A protein surface that mixes exposed hydrocarbon with charged and polar groups poses a double problem: a binder must cover the nonpolar parts while compensating any polar group it strips of water. Here that surface is a mostly helical site on inosine-5'-monophosphate dehydrogenase from Euryarchaeota, and the partner is a three-helix minibinder of 63 residues. All structures and outcomes below are computed predictions, not assay results.

Target sequence: MVVLETNIPVREIMNRDVIGVDPDDTAEVAAQMMNRYDVGNLVVIRNKKAIGIVTEEDLVRKLVSKNLLPEKVKIEDIMTSPLITVSPNTSLTSAMRIMLKNNIRRLPIVEDRKLVGIITNKDLLSVSPELNRILIDLIEINRDLEMKVPEETSEKAVFQGKCDICGVLSENLREVDGMLLCEDCYEEMMT

Starting binder: SDEELARLARQAAERLIALYRRAVEETEDEELRRRYRMYIEVDEVLRSDPELLRFAISIFKNQ

A model of the two together, with the target as the first chain:
Amino acid sequence: MVVLETNIPVREIMNRDVIGVDPDDTAEVAAQMMNRYDVGNLVVIRNKKAIGIVTEEDLVRKLVSKNLLPEKVKIEDIMTSPLITVSPNTSLTSAMRIMLKNNIRRLPIVEDRKLVGIITNKDLLSVSPELNRILIDLIEINRDLEMKVPEETSEKAVFQGKCDICGVLSENLREVDGMLLCEDCYEEMMT
Amino acid sequence: SDEELARLARQAAERLIALYRRAVEETEDEELRRRYRMYIEVDEVLRSDPELLRFAISIFKNQ
Repeated sequence: MVVLETNIPVREIMNRDVIGVDPDDTAEVAAQMMNRYDVGNLVVIRNKKAIGIVTEEDLVRKLVSKNLLPEKVKIEDIMTSPLITVSPNTSLTSAMRIMLKNNIRRLPIVEDRKLVGIITNKDLLSVSPELNRILIDLIEINRDLEMKVPEETSEKAVFQGKCDICGVLSENLREVDGMLLCEDCYEEMMT
Repeated sequence: SDEELARLARQAAERLIALYRRAVEETEDEELRRRYRMYIEVDEVLRSDPELLRFAISIFKNQ
């Protein structure tokens, strides 16, 4: 079996704007930084070394679900570790295989013991934009086919009130994704 | 069906590779040519490696 490799190193597509955080800071600081910089993860750095990643999933599963106070919990107690990293010269396909093998979605990129970037599984697919579009379309079509459920056994809900998008009063609102929409807004969302 | 999605995705990759190869031959812009070659490399790997292709599909299914 021949294993194909790309010649494209991860440094060509990695995100260089990596946000770091101190393991001794609180989960509250982590959440504030995620919100401030509009990121879903932070690389945890101790002594100039990347030692872990803290994610929004970590905050949900290890803090909020346990009803813990964010100001009293340290980042090192909820971060994901040990950290798997790669060099900037690592090929895209090698990075994908590392993510697959280790069931991880993010790889910090380290050169000479310094954090120089981060790459996600979605970033790796960005180098094939037309295939990405086709995959998204195929998945949406497949979902629509799987969601075609016979309606003969369920009642169709009809609502009265204001459309959640345009505000028009209607006697025939339809529910979509938790919103009540008039016919016009419903048709616009569905096309 | 996951197997049908993978089959269709592989067929799409084959068609894109063929289109990109033609574009490389017809395009005079060297930066565009380099970009199309990069797309070919990635699509060839996804087409030939079923595990990587399923991994790529799973990224979008979990969105």

Each candidate is compared with its parent, the best design so far. Substitutions always refer to the binder.

## Candidate 1: A56F

The short version for A56F: better predicted binding. Ala56, on helix 3, touches target Leu125, whereas the phenylalanine reaches target Leu131 and Leu135. Binder Phe55 and Ile59 also gain target Leu124, although some other contacts lapse. The ring probably fills nonpolar space that a methyl group leaves empty. This candidate becomes the parent.

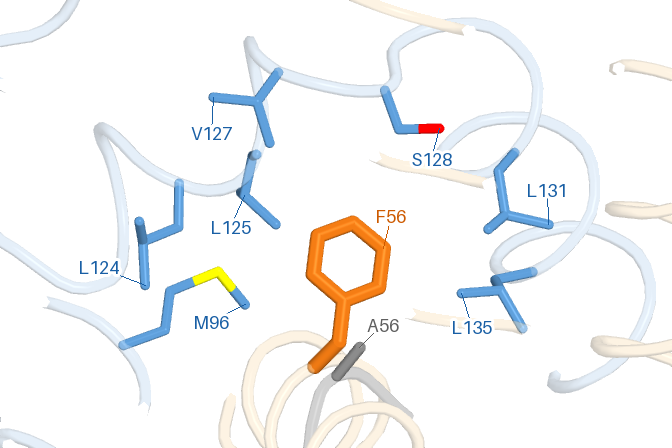
A56F near target Leu125, Leu131 and Leu135, with the old side chain gray, the new one orange and target residues blue. In every panel, a dashed line is a polar contact in that particular model; the description keeps to bonds found in a majority of the models.

## Candidate 2: E51I

E51I is predicted to be indistinguishable from the parent. Glutamate and isoleucine alike only graze target Leu100 from this helix 3 position, so the added hydrocarbon apparently finds little to bury itself against. The parent stays.

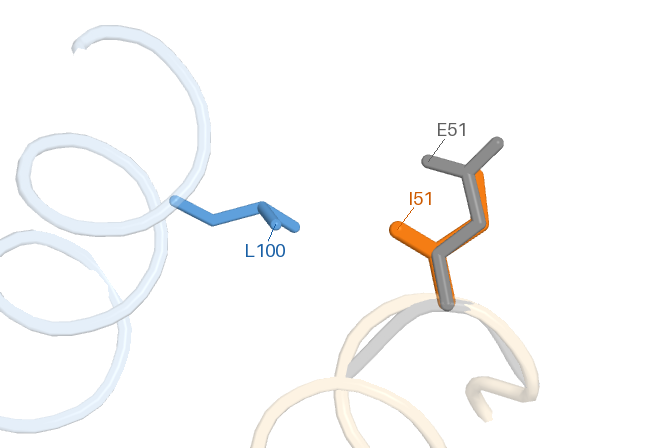
E51I beside target Leu100, with the old binder laid onto the new pose.

## Candidate 3: L16K

For the L16K variant, predicted binding deteriorates. Leu16, on helix 1, lies against target Glu130, Leu131 and Ile134, but lysine keeps only Glu130. An opposite charge nearby seems poor compensation for the lost nonpolar packing, and Leu16 is retained.

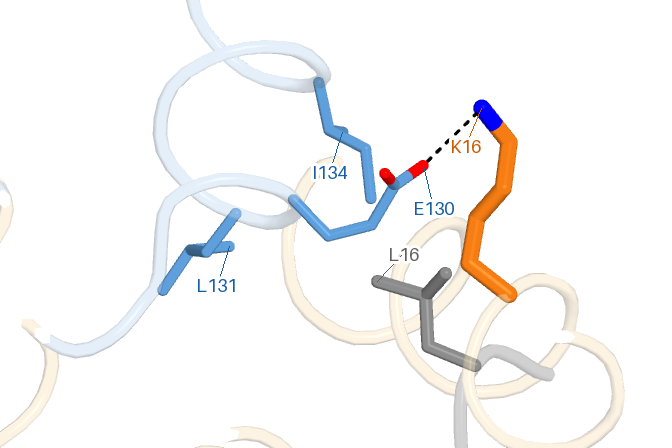
L16K with target Glu130, Leu131 and Ile134.

## Candidate 4: L5F and L8F

Set against the parent, L5F with L8F is computed to be equivalent. On helix 1, Phe5 adds target Leu135 to the leucine's contacts with Leu138 and Ile139. However, Phe8 only skims target Leu138, where Leu8 rests firmly, and binder Ile57 loses target Leu135. Gains and losses may cancel, and neither substitution is kept.

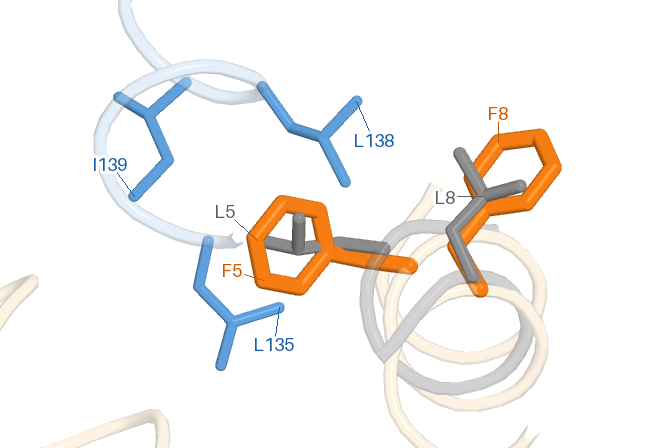
L5F and L8F with target Leu135, Leu138 and Ile139.

## Candidate 5: E51R

The E51R variant looks like a worse binder in the model and is dropped. Arginine, like glutamate, hardly meets target Leu100, while contacts shift elsewhere, with binder Phe55 losing target Leu124. Since isoleucine is tolerated here, losing the acid is an unlikely cause. The added positive charge may be unwelcome, but the direct contacts do not explain the result.

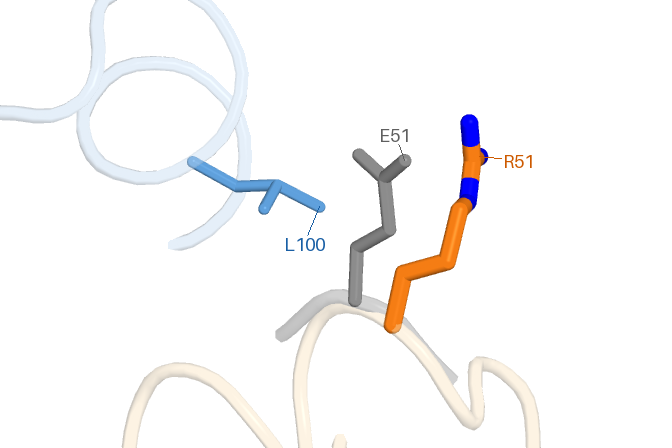
E51R beside target Leu100, with the old binder superimposed on the new pose.

## Candidate 6: V45K

In short, V45K is expected to weaken binding. Val45, on helix 2, contacts target Leu4 and Thr93, and lysine holds only Thr93. A compact nonpolar side chain probably suits this patch better than a flexible, charged one that is costly to remove from water. Val45 stays.

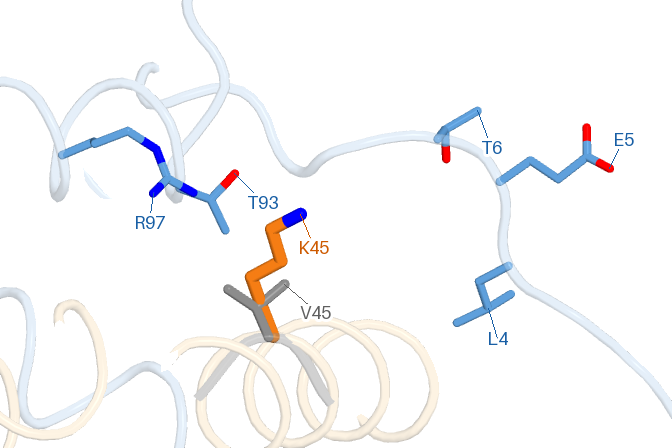
V45K among target Leu4, Thr6, Thr93 and Arg97.

## Candidate 7: E41D and D49K

E41D with D49K is predicted to bind more loosely than the parent. Glu41, on helix 2, rests on target Thr6 and hydrogen-bonds to the backbone of target Asn7. The shorter aspartate loses that bond and scarcely reaches Thr6. In the following binder loop, lysine replaces the salt bridge between Asp49 and target Arg97 with neighbouring positive charges. Either change could be responsible, and both are discarded.

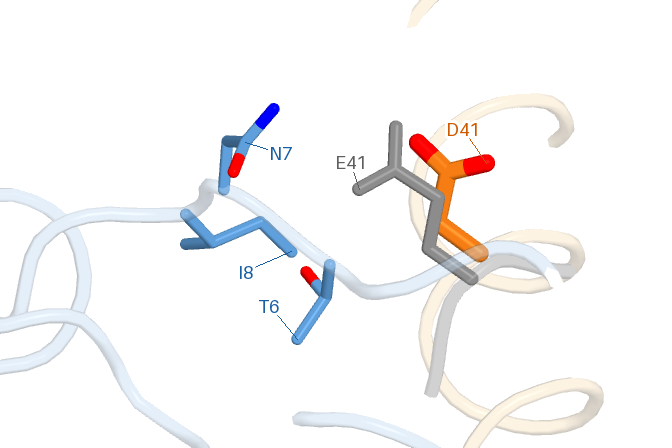
E41D beside target Thr6, Asn7 and Ile8.

## Candidate 8: D43S and F56V

With D43S and F56V together, modelled binding deteriorates sharply. On helix 2, serine loses the hydrogen bond that Asp43 makes to target Ser128. On helix 3, valine gives up the ring's packing against target Leu131 and Leu135, merely brushing Met96 and Leu135. Both replacements seem too short for their partners, though their effects cannot be separated. The parent stands.

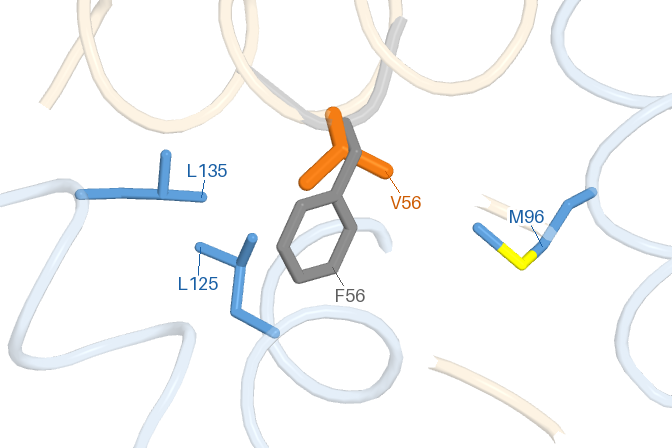
F56V near target Met96, Leu125 and Leu135, with the old binder laid onto the new pose.

## Candidate 9: M38R

Compared with the parent, M38R comes out equivalent in the prediction. Arginine preserves this helix 2 position's contact with target Ile8 and adds a salt bridge to target Glu12, while binder Tyr39 loses target Val127. Ion pairs often barely repay the cost of shedding water, which may apply here. Met38 remains.

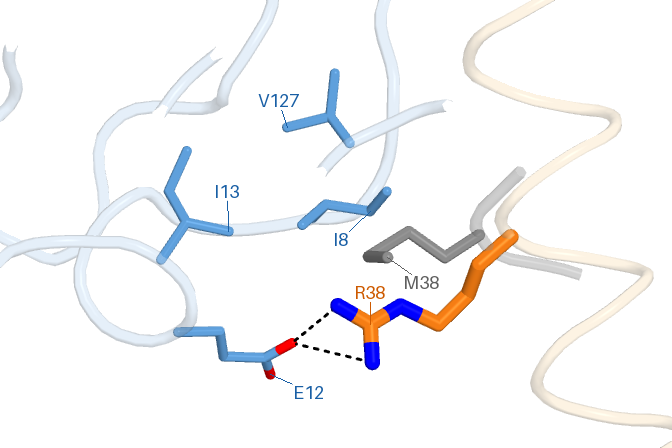
M38R with target Ile8, Glu12, Ile13 and Val127.

## Candidate 10: L5V

The L5V variant looks neither better nor worse in the model. Valine trades the leucine's contacts with target Leu138 and Ile139 for target Asn142. This end of helix 1 appears to tolerate nonpolar side chains of different sizes. The parent is unchanged.

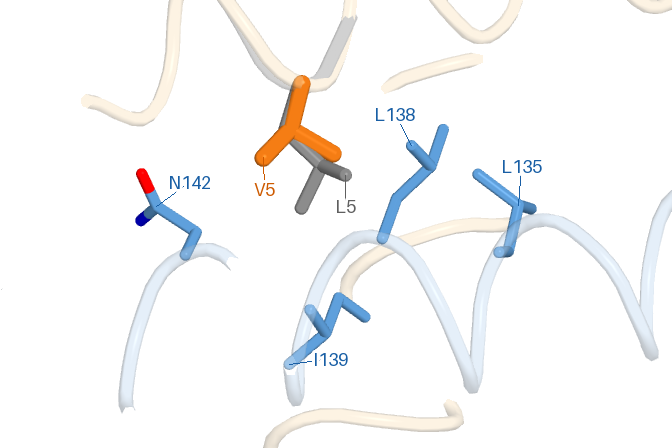
L5V near target Leu138, Ile139 and Asn142, with the old binder superimposed on the new pose.

## Candidate 11: E44W

The short version for E44W: worse predicted binding. Glu44, on helix 2, only grazes target Leu4. Tryptophan settles against that leucine, but binder Val45 loses its own contact with it. The bulky ring may therefore displace useful packing, and it is not adopted.

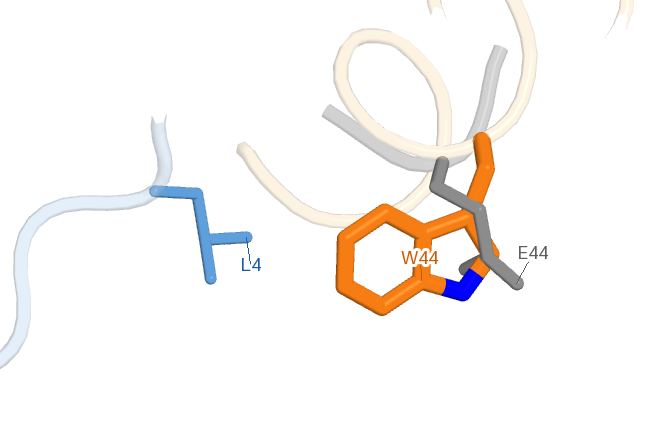
E44W beside target Leu4.

## Candidate 12: P50Q

P50Q is expected to bind much as the parent does. Neither residue makes a lasting target contact from the start of helix 3, which probably explains the indifference, even though binder Phe55 gains target Met99. Pro50 stays.

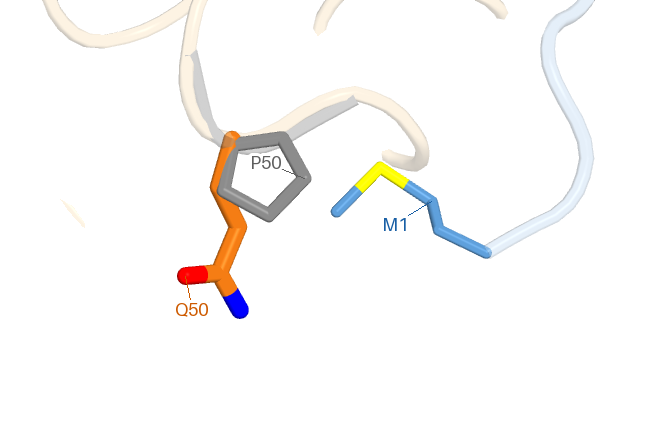
P50Q and target Met1, with the old binder laid onto the new pose.

## Candidate 13: L5K and E41Y

For L5K with E41Y, predicted binding falls steeply. In the parent, Leu5 covers target Leu138 and Ile139, while Glu41 meets target Thr6 and the Asn7 backbone. The variant cannot be placed reliably on the target, so its contacts are unknown. A charge beside nonpolar residues and a lost backbone hydrogen bond are plausible causes, but neither is established. Both substitutions are dropped.

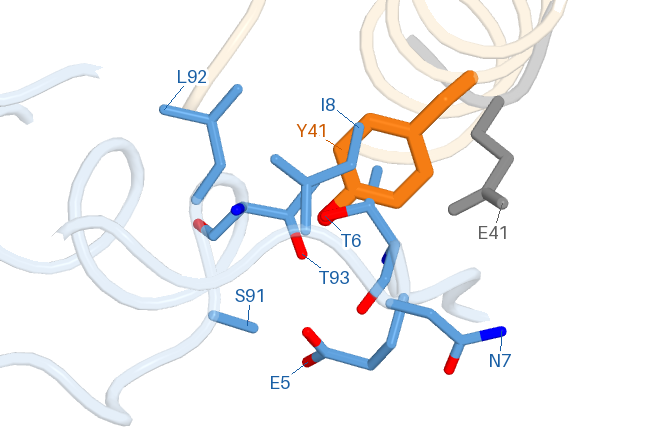
E41Y near target Thr6, Asn7 and Ile8, with the variant laid onto the earlier design's pose.

## Candidate 14: Q11I and F60V

Set against the parent, Q11I with F60V is computed to bind far better. Position 11, on helix 1, has no persistent target contact before or after. On helix 3, Val60 keeps the phenylalanine's contacts with target Asn132, Leu135, Ile136 and Ile139 but releases Leu125. Meanwhile, binder Phe56 gains target Ser128 and Asn132, and binder Phe55 gains target Met99.

The smaller valine may let the neighbouring rings seat more closely, or isoleucine may help the binder's own fold. Neither substitution is tested alone, so the credit belongs to the pair. Both join A56F in the new parent.

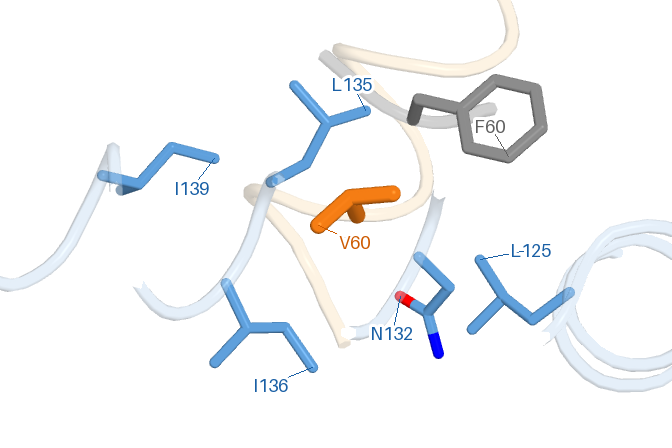
F60V with target Leu125, Asn132, Leu135, Ile136 and Ile139.

## Candidate 15: V45L and Q63W

The variant with V45L and Q63W looks level with its parent in the model. Leu45 retains target Leu4 and Thr93 and adds Thr6. At the binder's C-terminus, tryptophan keeps target Leu125 but exchanges the glutamine's hydrogen bond to target Asn132 for contact with Lys122. Extra packing may offset the lost bond. Neither substitution is carried forward.

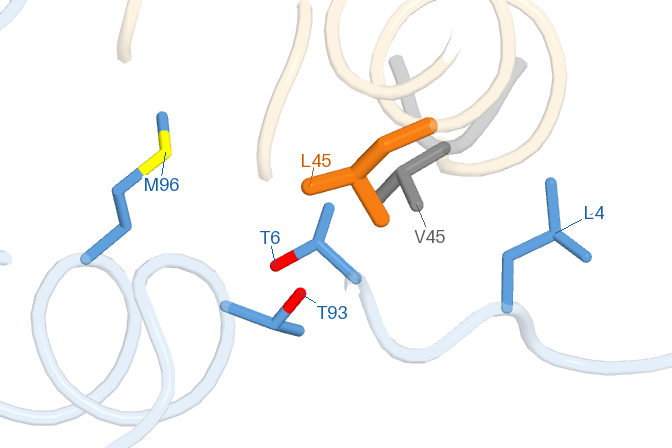
V45L with target Leu4, Thr6, Thr93 and Met96.

## Candidate 16: I59H and Q63W

In short, I59H with Q63W gives far worse predicted binding. Ile59, on helix 3, lies against target Asn121, Leu124 and Leu125. Histidine hydrogen-bonds to Asn121 but loses both leucines. Trp63 leaves target Leu125 and Asn132 for Lys122 and Ile136, and the binder shifts on the target. Because Q63W is tolerated alongside V45L, suspicion falls on the polar histidine, although it is not tested alone. The parent is kept.

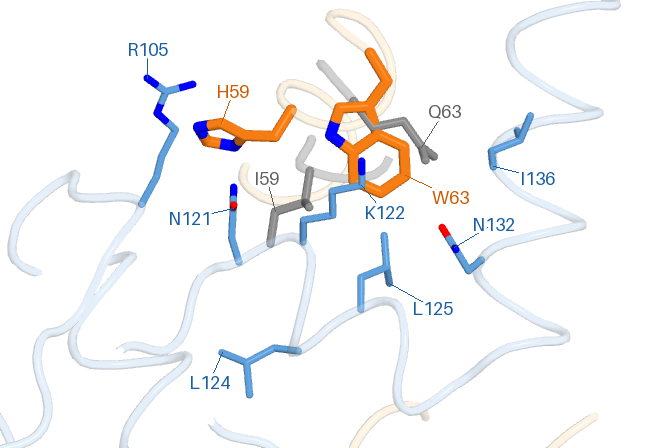
I59H and Q63W among target Asn121, Lys122, Leu124, Leu125, Asn132 and Ile136.

## Candidate 17: F55Y

F55Y is predicted to be indistinguishable from the parent. The helix 3 ring still contacts target Met96, Leu100 and Leu124, though it loses Met99, and binder Leu52 gains target Thr93. The shared aromatic ring probably does the work, with no evident benefit from the hydroxyl. Phe55 stays.

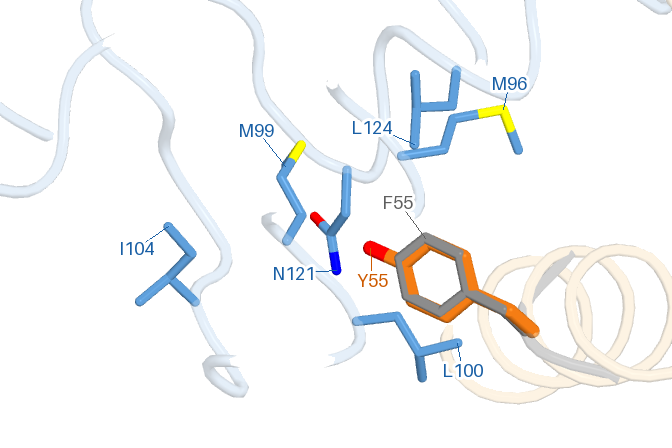
F55Y with target Met96, Met99, Leu100 and Leu124.

## What the target asks of a binder

The best design overall is candidate 14, which carries Q11I, A56F and F60V and is predicted to bind far better than the start, with a confidently modelled interface.

Final binder: SDEELARLARIAAERLIALYRRAVEETEDEELRRRYRMYIEVDEVLRSDPELLRFFISIVKNQ

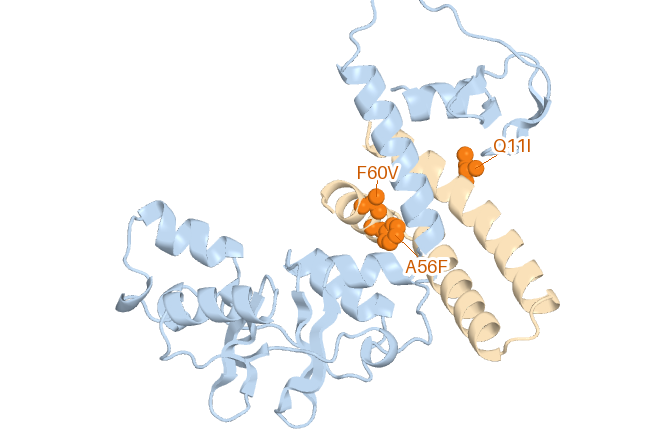
The final complex, with the target pale blue, the binder pale orange and side chains that differ from the start as orange spheres.

The predictions favor a nonpolar face on binder helix 3. This means an aromatic ring at 55 against target Met96, Leu100 and Leu124, phenylalanine at 56 against Leu131 and Leu135, and isoleucine at 59 against Leu124 and Leu125. Bulk is not needed everywhere, since valine at 60 is favored when paired with isoleucine at 11. Binder Leu16 and an aliphatic residue at 45 extend the packing to the other helices.

Around this face, the favored designs keep binder Glu41 bonded to the target's Asn7 backbone, Asp43 to target Ser128 and Asp49 to target Arg97, although these positions are only ever changed alongside others. Binder positions 38 and 50 accept the alternatives tried, and position 5 accepts other nonpolar residues.

The predictions disfavor lysine at binder positions 16 and 45, arginine at 51 and tryptophan at 44. More tentatively, they argue against a positive charge at 49 or a polar residue at 59. Any new contact should be weighed against the packing it displaces.